The target is an MpsC domain-containing protein from Paenibacillus abyssi, annotated as part of a Na+-translocating membrane potential-generating system. Its site is mostly helical: Phe17, Leu18, Ala45, Leu49, Ile59, Ile62 and Met66 offer nonpolar surface, alongside charged residues such as Asp65 and Glu73 and loops carrying Gly19, Arg20 and Thr43.

Target sequence: MIEASVSKALTQWERDFLGRGSVEVKTDILRNMIVVLLKGVMTPAEKLLSKEKDSMLSIKKIRSDMIEAGLPELKSMIHESTSFQVVSFHTDISTKTGERLMVFMLDGNLEESLTSKN

Starting binder, a helical miniprotein of 92 residues: SRLEKLFENEDFRKEYFKIAKGLMKVALAEVKEKGLKGLSEEEAKEILQRYIDEAGQPSKEIRELRKKYIENSPEFKEVFKEILKEILEASR

The predicted pose of the binder on its target:
Amino acid sequence: MIEASVSKALTQWERDFLGRGSVEVKTDILRNMIVVLLKGVMTPAEKLLSKEKDSMLSIKKIRSDMIEAGLPELKSMIHESTSFQVVSFHTDISTKTGERLMVFMLDGNLEESLTSKN
Amino acid sequence: SRLEKLFENEDFRKEYFKIAKGLMKVALAEVKEKGLKGLSEEEAKEILQRYIDEAGQPSKEIRELRKKYIENSPEFKEVFKEILKEILEASR
């Protein structure tokens, strides 16, 4: 449920902020981490261009800068979905596979909170 | 906007320019590979613009900012014209 909610919110954020259509999004919760794998984040033309190292580095830098500009909304979305605060965020893109990994480090163990019985 | 502040940064514009130029060269390579013939100037411009837009399939805001800060520059217009000529020559 939380995984699906995060995946859906990330897809909407990507569309609204970057203009990208839907991609496959998979979310897993591990201790205090939310791990998100996004597929299909590069176009065929970008994949061809990224075979050249200088161009690959430019693509990574541009995408990183754009993600950073939208980071406040990403953090708010995670907080709304989980009630935890994001204390750090890590991301990169694989230009070989057109995949992006996102890891949100939280201020508490979300996994444990979901398996707890009260 | 936070995105506009990115485009105001010269280093960001230089990197984006590199990507856009590279994508226009990919468009030229595809015209040659596919053997596209008889392209009008308008059709060739549309192909170039489509490849520029493939830099992440940008939102309306990103497209407007790219136009304002990058595509309207004299340097970009010169590169666009050069590659356009090559596409038209290749399509003859």
């Amino acid at each position: 449920m939380i995984e699906a909610s995060v995946s859906k919110a990330l897809t909407q954020w990507e569309r609204d902020f970057l203009g990208r259509g839907s991609v496959e999004v998979k979310t897993d919760i591990l201790r205090n981490m939310i791990v998100v794998l996004l597929k299909g984040v590069m176009t065929p033309a970008e994949k061809l261009l990224s075979k050249e190292k200088d161009s690959m580095l430019s693509i990574k830098k541009i995408r990183s800068d754009m993600i950073e500009a939208g980071l406040p909304e990403l953090k708010s979305m995670i907080h709304e979905s989980t009630s935890f605060q994001v204390v750090s965020f890590h991301t990169d893109i694989s230009t070989k596979t057109g995949e992006r990994l996102m890891v949100f480090m939280l201020d508490g163990n979300l996994e444990e909170s979901l398996t707890s019985k009260n | 906007s936070r995105l506009e502040k990115l485009f105001e940064n010269e280093d960001f514009r230089k990197e984006y320019f590199k990507i856009a130029k590279g994508l226009m060269k990919v468009a030229l390579a595809e015209v040659k590979e596919k053997g596209l013939k008889g392209l009008s100037e308008e059709e060739a411009k549309e192909i170039l613009q489509r490849y520029i837009d493939e830099a992440g399939q940008p939102s309306k805001e990103i497209r407007e900012l790219r136009k304002k800060y990058i595509e309207n520059s004299p340097e970009f217009k010169e590169v666009f014209k050069e590659i356009l000529k090559e596409i038209l020559e290749a399509s003859r």

Every structure and binding outcome here comes from prediction rather than measurement. Each mutant is built on, and compared with, the best design so far, called the incumbent. Mutated residues are the binder's, and the residues they contact are the target's.

Q: In the binder's second helix, Glu15 hydrogen-bonds to target Ser58, and both it and Tyr16 lie against target Ile62. How is E15D with Y16F predicted to fare?

A: About equally, so the start remains the incumbent. Asp15 keeps the hydrogen bond and both new residues still meet Ile62, suggesting that neither glutamate's extra length nor tyrosine's hydroxyl is essential.

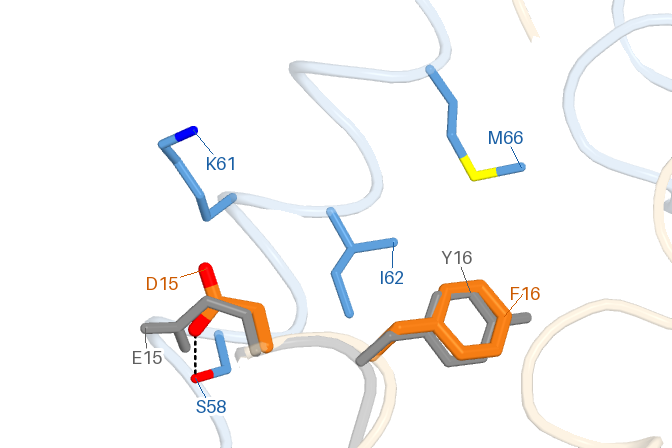
E15D and Y16F near target Ser58 and Ile62, with old side chains gray, new ones orange and target residues blue. Throughout, dashed lines are the polar contacts of just the one model drawn; the description keeps to bonds found in a majority of the models.

Q: Ile19, in helix 2, rests on target Ser58, Ile59 and Ile62, while loop residue Pro58 only grazes Gly19. What is the expected outcome of I19V with P58N?

A: Binding is likely improved, and both mutations are carried forward. Val19 keeps the same partners, Asn58 forms a backbone-to-backbone hydrogen bond with Leu18, and binder Phe7 reaches Met66. Replacing proline frees a backbone NH, which may help, though the two effects are not separated.

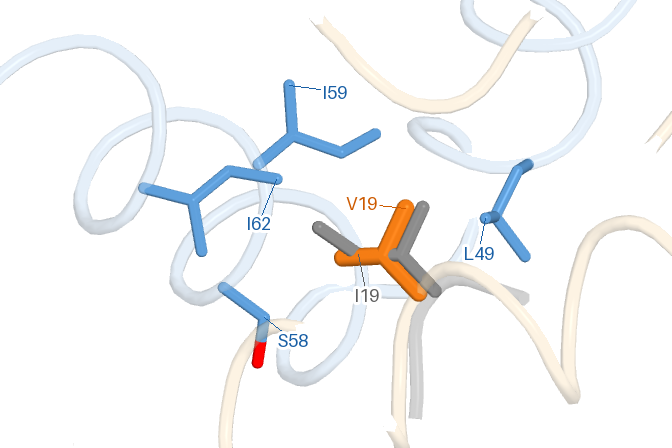
I19V beside target Leu49, Ser58, Ile59 and Ile62.

Q: Val19 now covers that patch, and Leu23, a turn along, sits on target Ala45 and Leu49. Does V19I with L23E sacrifice predicted binding strength?

A: Yes, a great deal. Ile19 keeps its partners, but Glu23 hardly reaches its own, and binder Tyr51 loses Ala45. A carboxylate probably suits this nonpolar patch poorly, although reverting position 19 may contribute.

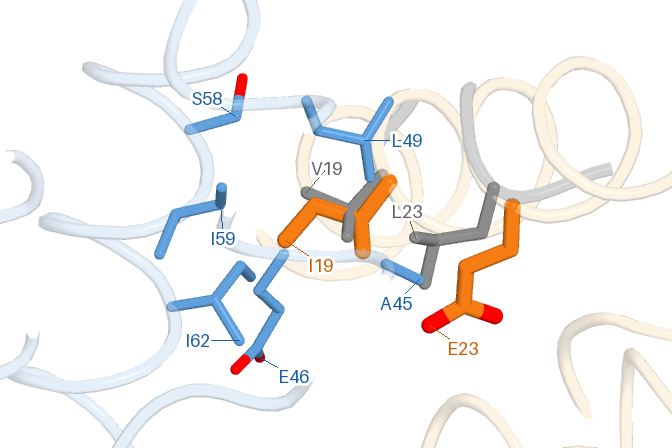
V19I and L23E with target Ala45, Leu49, Ile59 and Ile62.

Q: In helix 1, Leu3 touches target Phe17, and Leu6 touches Asp65 and Met66. Is predicted binding up, down or flat after L3E with L6H?

A: Down, sharply. Glu3 leaves Phe17, while His6 keeps its partners and adds a hydrogen bond to the Asp65 backbone. Losing both leucines at once may leave this helix too little nonpolar surface.

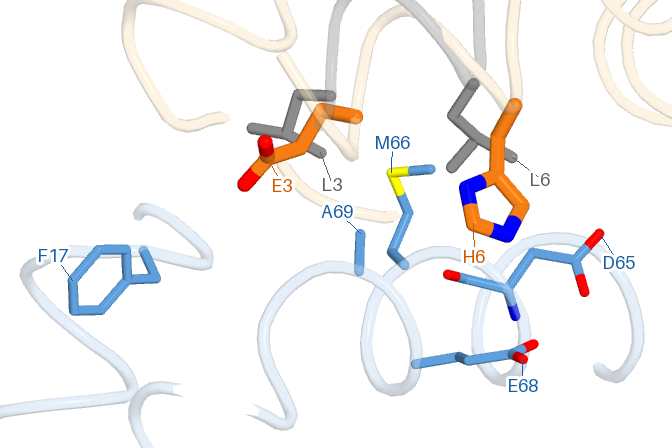
L3E and L6H near target Phe17, Asp65 and Met66.

Q: L3H replaces the leucine on target Phe17, and L23A the one on Ala45 and Leu49. Is modelled binding better, or not?

A: It is worse. His3 stays on Phe17 and hydrogen-bonds to its backbone, but Ala23 scarcely reaches Leu49, and binder Tyr51 again loses Ala45. Alanine may be too small to cover the patch.

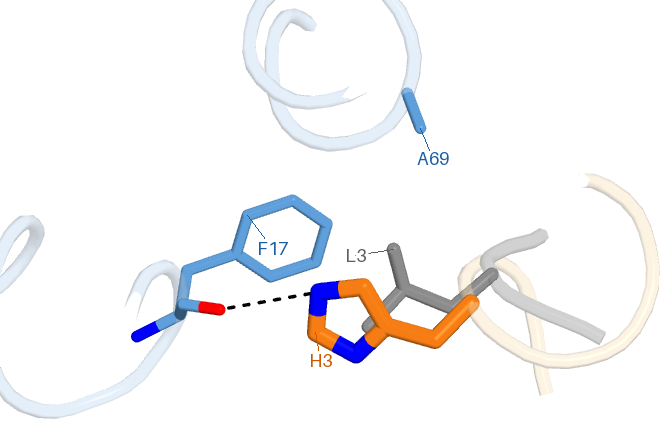
L3H beside target Phe17 and Ala69.

Q: Glu54, in helix 3, touches target Thr43. In the following loop, the Gly56 backbone hydrogen-bonds to Arg20 and Glu46, and Gln57 lies on Arg63 and Met66. With E54Q, G56P and Q57G, would the modelled complex be more or less stable?

A: More stable, and all three join the incumbent. Gln54 touches Thr43 and Ala45 and hydrogen-bonds to both, Pro56 nestles against Glu46, Ile62 and Arg63, and Gly57 makes little contact. Proline may stiffen the loop while glycine lets it turn, but no single mutation can be credited.

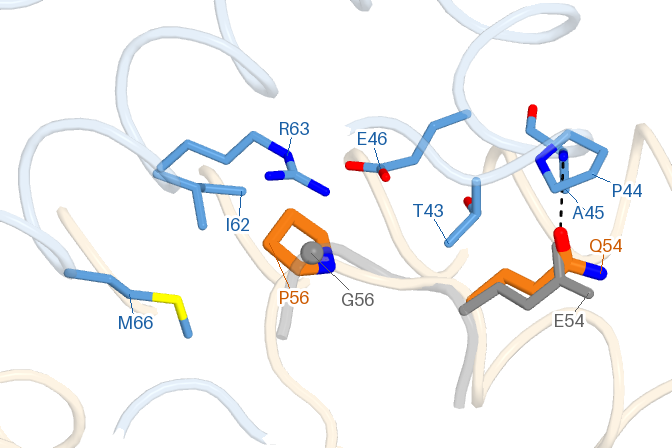
E54Q and G56P among target Thr43, Ala45, Glu46, Ile62 and Arg63.

Q: Leu6 and, in helix 2, Phe12 both cover target Asp65 and Met66, with Phe12 also on Ile62. How does L6D with F12I fare in the prediction?

A: Far worse. Both new residues are barely in contact, and binder Phe7 also loses Met66. Asp6 plausibly repels Asp65, and isoleucine may lack the ring's reach across the nonpolar surface.

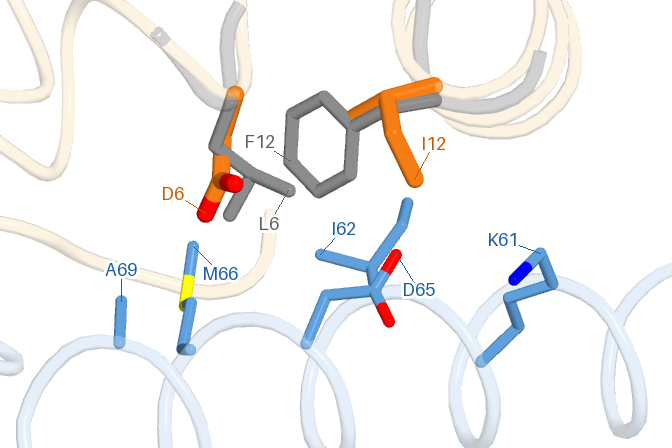
L6D and F12I facing target Ile62, Asp65 and Met66.

Q: Gln54 hydrogen-bonds to target Thr43 and Ala45, and loop residue Ser59 bonds backbone to backbone with Leu18. What outcome is expected from Q54F with S59W?

A: Binding is likely much impaired. Phe54 keeps its neighbours without the hydrogen bonds, Trp59 finds no lasting contact, and binder Asn58 loses its bond to Leu18. The bulky rings seem to disturb a stretch that depends on polar pairing.

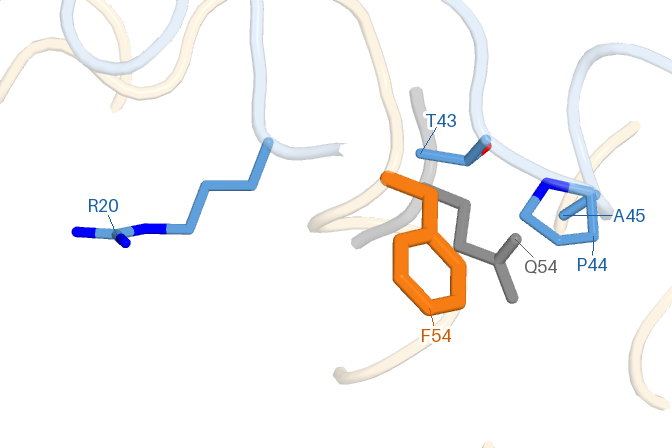
Q54F near target Arg20, Thr43, Pro44 and Ala45.

Q: Gln54 bonds to target Thr43 and Ala45, Pro56 meets Glu46, Ile62 and Arg63, and Asn58 pairs with Leu18. Do Q54E, P56G and N58P together cost predicted strength?

A: Yes, they do. Glu54 holds Thr43 but loses Ala45, Gly56 only skims the target, and Pro58 lies on Gly19 and Arg20 without the Leu18 bond. Proline's lack of a backbone NH could explain part of the loss.

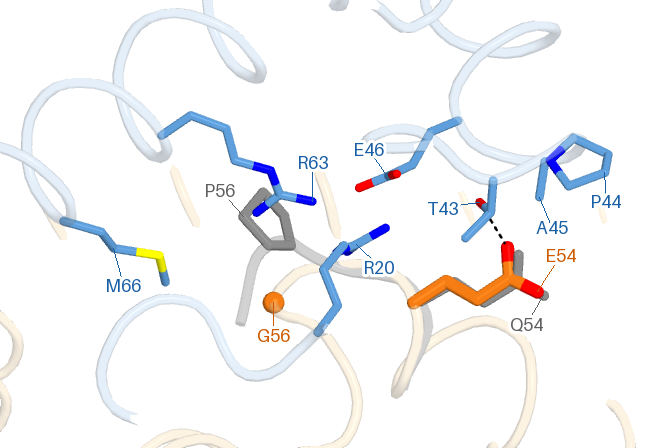
Q54E and P56G with target Thr43, Ala45, Glu46 and Arg63.

Q: Glu30, in helix 2, brushes target Leu48, and Asn58 bonds to Leu18. The binder's own Ile62, in helix 4, touches Leu18 and Met66. After E30F, N58W and I62V, is computed binding up, down or flat?

A: Down. Phe30 makes no stable contact, Trp58 lies on Gly19 and Arg20 without the backbone bond, and Val62 keeps only Met66. Releasing Leu18 at both positions is a plausible cause.

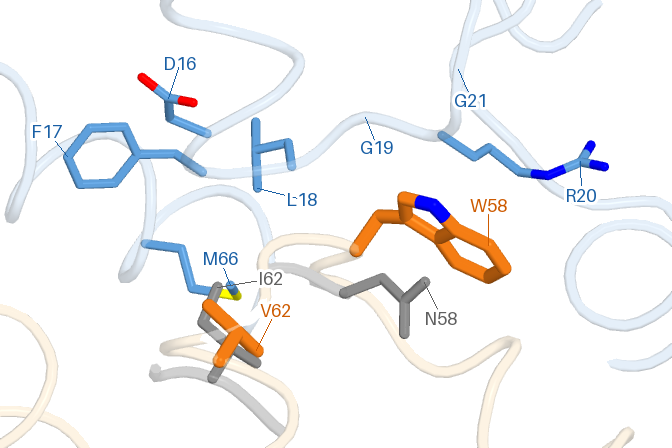
N58W and I62V around target Leu18, Gly19, Arg20 and Met66.

Q: Leu6 covers target Asp65 and Met66, Glu15 bonds to Ser58, and Glu30 skirts Leu48. Is predicted binding better after L6H, E15D and E30W, or not?

A: It is about unchanged, so the incumbent stays. His6 bonds to the Asp65 backbone, Asp15 retains Ser58, and Trp30 finds no steady partner. Binder Leu3 picks up Met66 and Ala69, perhaps compensating in a way Glu3 could not when paired with L6H.

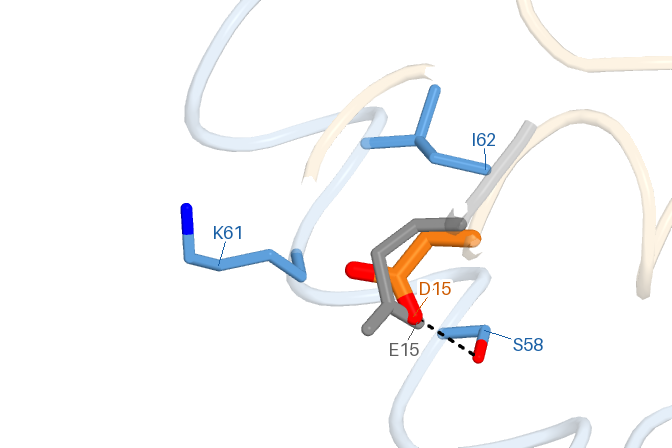
E15D beside target Ser58, Lys61 and Ile62.

Q: Tyr16 touches target Ile62 and Met66, Val19 touches Ser58, Ile59 and Ile62, and Leu23 touches Ala45 and Leu49. Would Y16W, V19K and L23F make the modelled complex more or less stable?

A: Much less stable. Trp16 and Phe23 keep the old partners, and Lys19 stays on both isoleucines, but binder Ser59 and Ile62 lose Leu18. A charge on a nonpolar patch, flanked by larger rings, may shift how the binder sits.

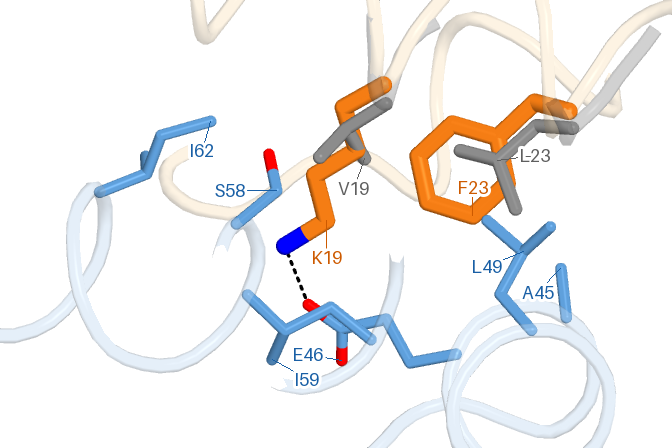
V19K and L23F against target Ala45, Leu49, Ile59 and Ile62.

Q: Arg2, in helix 1, bonds to the target's Ala69 backbone, touches Pro72 and forms a salt bridge with Glu73. Ser59 pairs with Leu18. How is R2K with S59K predicted to fare?

A: Worse. Lys2 makes only glancing contact, and Lys59 trades the Leu18 bond for contact with Asp16. Binder Phe7 and Tyr16 also leave Met66, suggesting a wider loosening that either mutation could cause.

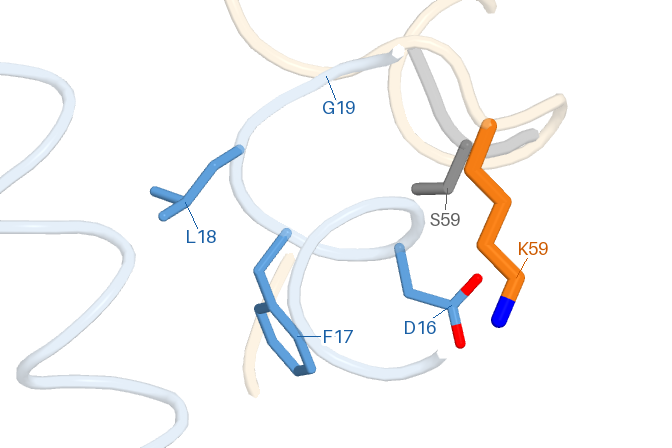
S59K near target Asp16, Phe17, Leu18 and Gly19.

Q: Val26, in helix 2, rests on target Leu48 and Leu49, and binder Ile62 on Leu18 and Met66. What is the expected result of V26I with I62K?

A: Binding is likely impaired. Ile26 keeps both leucines, whereas Lys62 moves onto Phe17 and hydrogen-bonds to the Asp16 and Phe17 backbones. Those bonds apparently do not repay the lost nonpolar contacts.

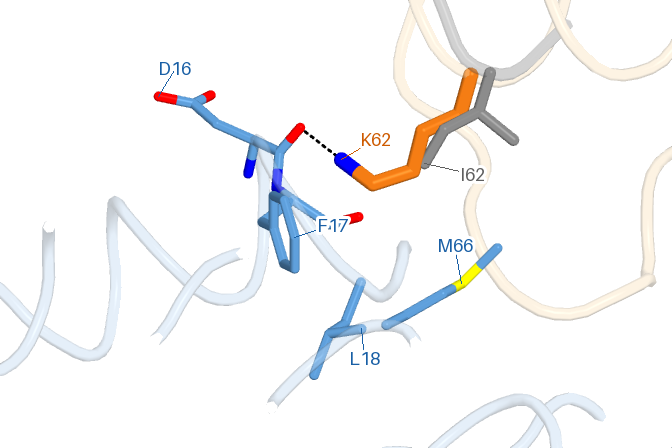
I62K among target Asp16, Phe17, Leu18 and Met66.

Q: Val19 meets target Ser58, Ile59 and Ile62, Pro56 meets Glu46, Ile62 and Arg63, and Gly57 touches little. Do V19I, P56G and G57Q give up predicted strength?

A: Yes. Ile19 adds Leu49 and Ser55, Gly56 regains backbone bonds to Arg20 and Glu46, and Gln57 reaches Leu18 and Met66. These gains do not explain the decline, which may reflect losing proline's fit and rigidity.

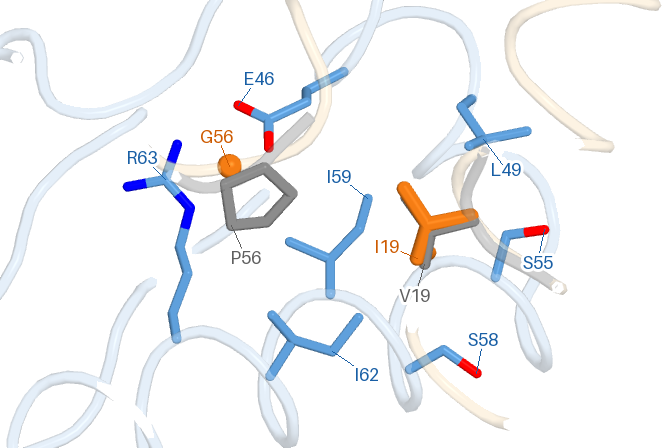
V19I and P56G with target Glu46, Leu49, Ile59, Ile62 and Arg63.

Q: Arg2 engages target Ala69, Pro72 and Glu73, Leu3 touches Phe17, and Val19 covers Ser58, Ile59 and Ile62. Is modelled binding up, down or flat after R2K, L3E and V19I?

A: Roughly flat, leaving the incumbent in place. Lys2 keeps the salt bridge, Glu3 stays on Phe17, and Ile19 keeps valine's partners. The earlier losses involving these mutations therefore probably depended on the changes accompanying them.

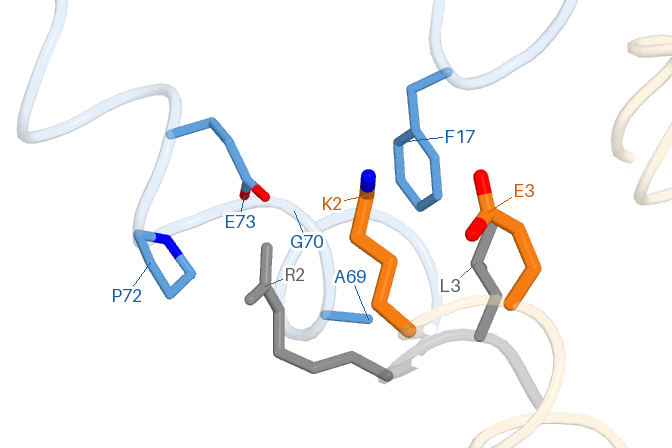
R2K and L3E near target Phe17, Ala69 and Glu73.

Q: Leu6 lies on target Asp65 and Met66, and Glu30 is at the fringe of Leu48. Is computed binding better after L6K with E30D, or not?

A: It is about the same, and neither is kept. Lys6 touches Asp65 and Ala69 and forms a salt bridge with Glu68, while Asp30 has no steady contact. A positive charge seems tolerable at this acidic edge, with binder Leu3 again taking up Met66.

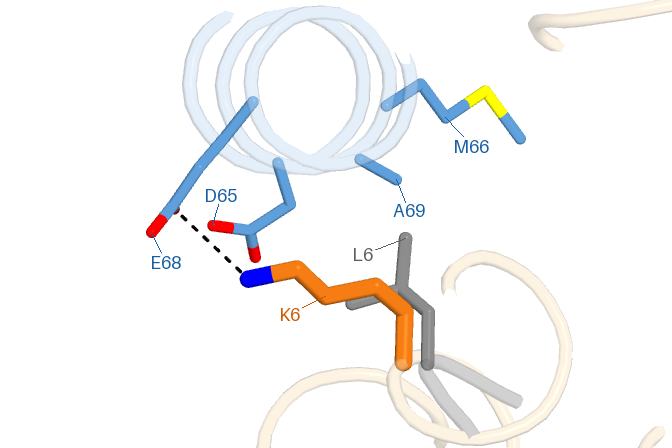
L6K beside target Asp65, Met66, Glu68 and Ala69.

The best design overall carries I19V, E54Q, G56P, Q57G and P58N. It is predicted to bind far better than the start, with a confidently modelled interface.

Final sequence: SRLEKLFENEDFRKEYFKVAKGLMKVALAEVKEKGLKGLSEEEAKEILQRYIDQAPGNSKEIRELRKKYIENSPEFKEVFKEILKEILEASR

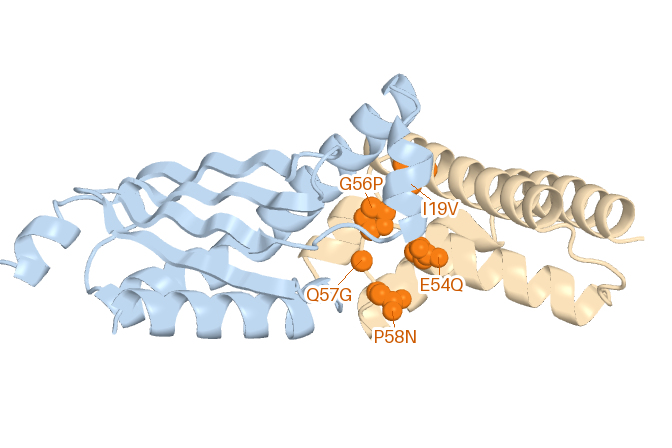
The final complex, with the target pale blue, the binder pale orange and side chains that differ from the start as orange spheres.

The predictions favor nonpolar cover for the target's central patch: binder Phe12 and Tyr16 over Ile62 and Met66, valine or isoleucine at 19 on Ile59 and Ile62, and Leu23 on Ala45 and Leu49. They also favor binder Ile62 against target Leu18 and Met66. From helix 3 into the loop, they prefer Gln54 hydrogen-bonding to target Thr43 and Ala45, Pro56 followed by Gly57, and Asn58 and Ser59 pairing with the Leu18 backbone.

The edges appear more forgiving. Binder position 2 accepts arginine or lysine near target Glu73, position 15 accepts either acid at Ser58, and position 30 contributes little. Binder Leu3 or Leu6 can give way to certain polar residues while the other remains.

Although mutations always came in combination, the predictions argue against charges at binder positions 19, 23 and 62, aspartate at 6, shrinking Phe12 or Leu23, and bulky rings at 54, 58 or 59.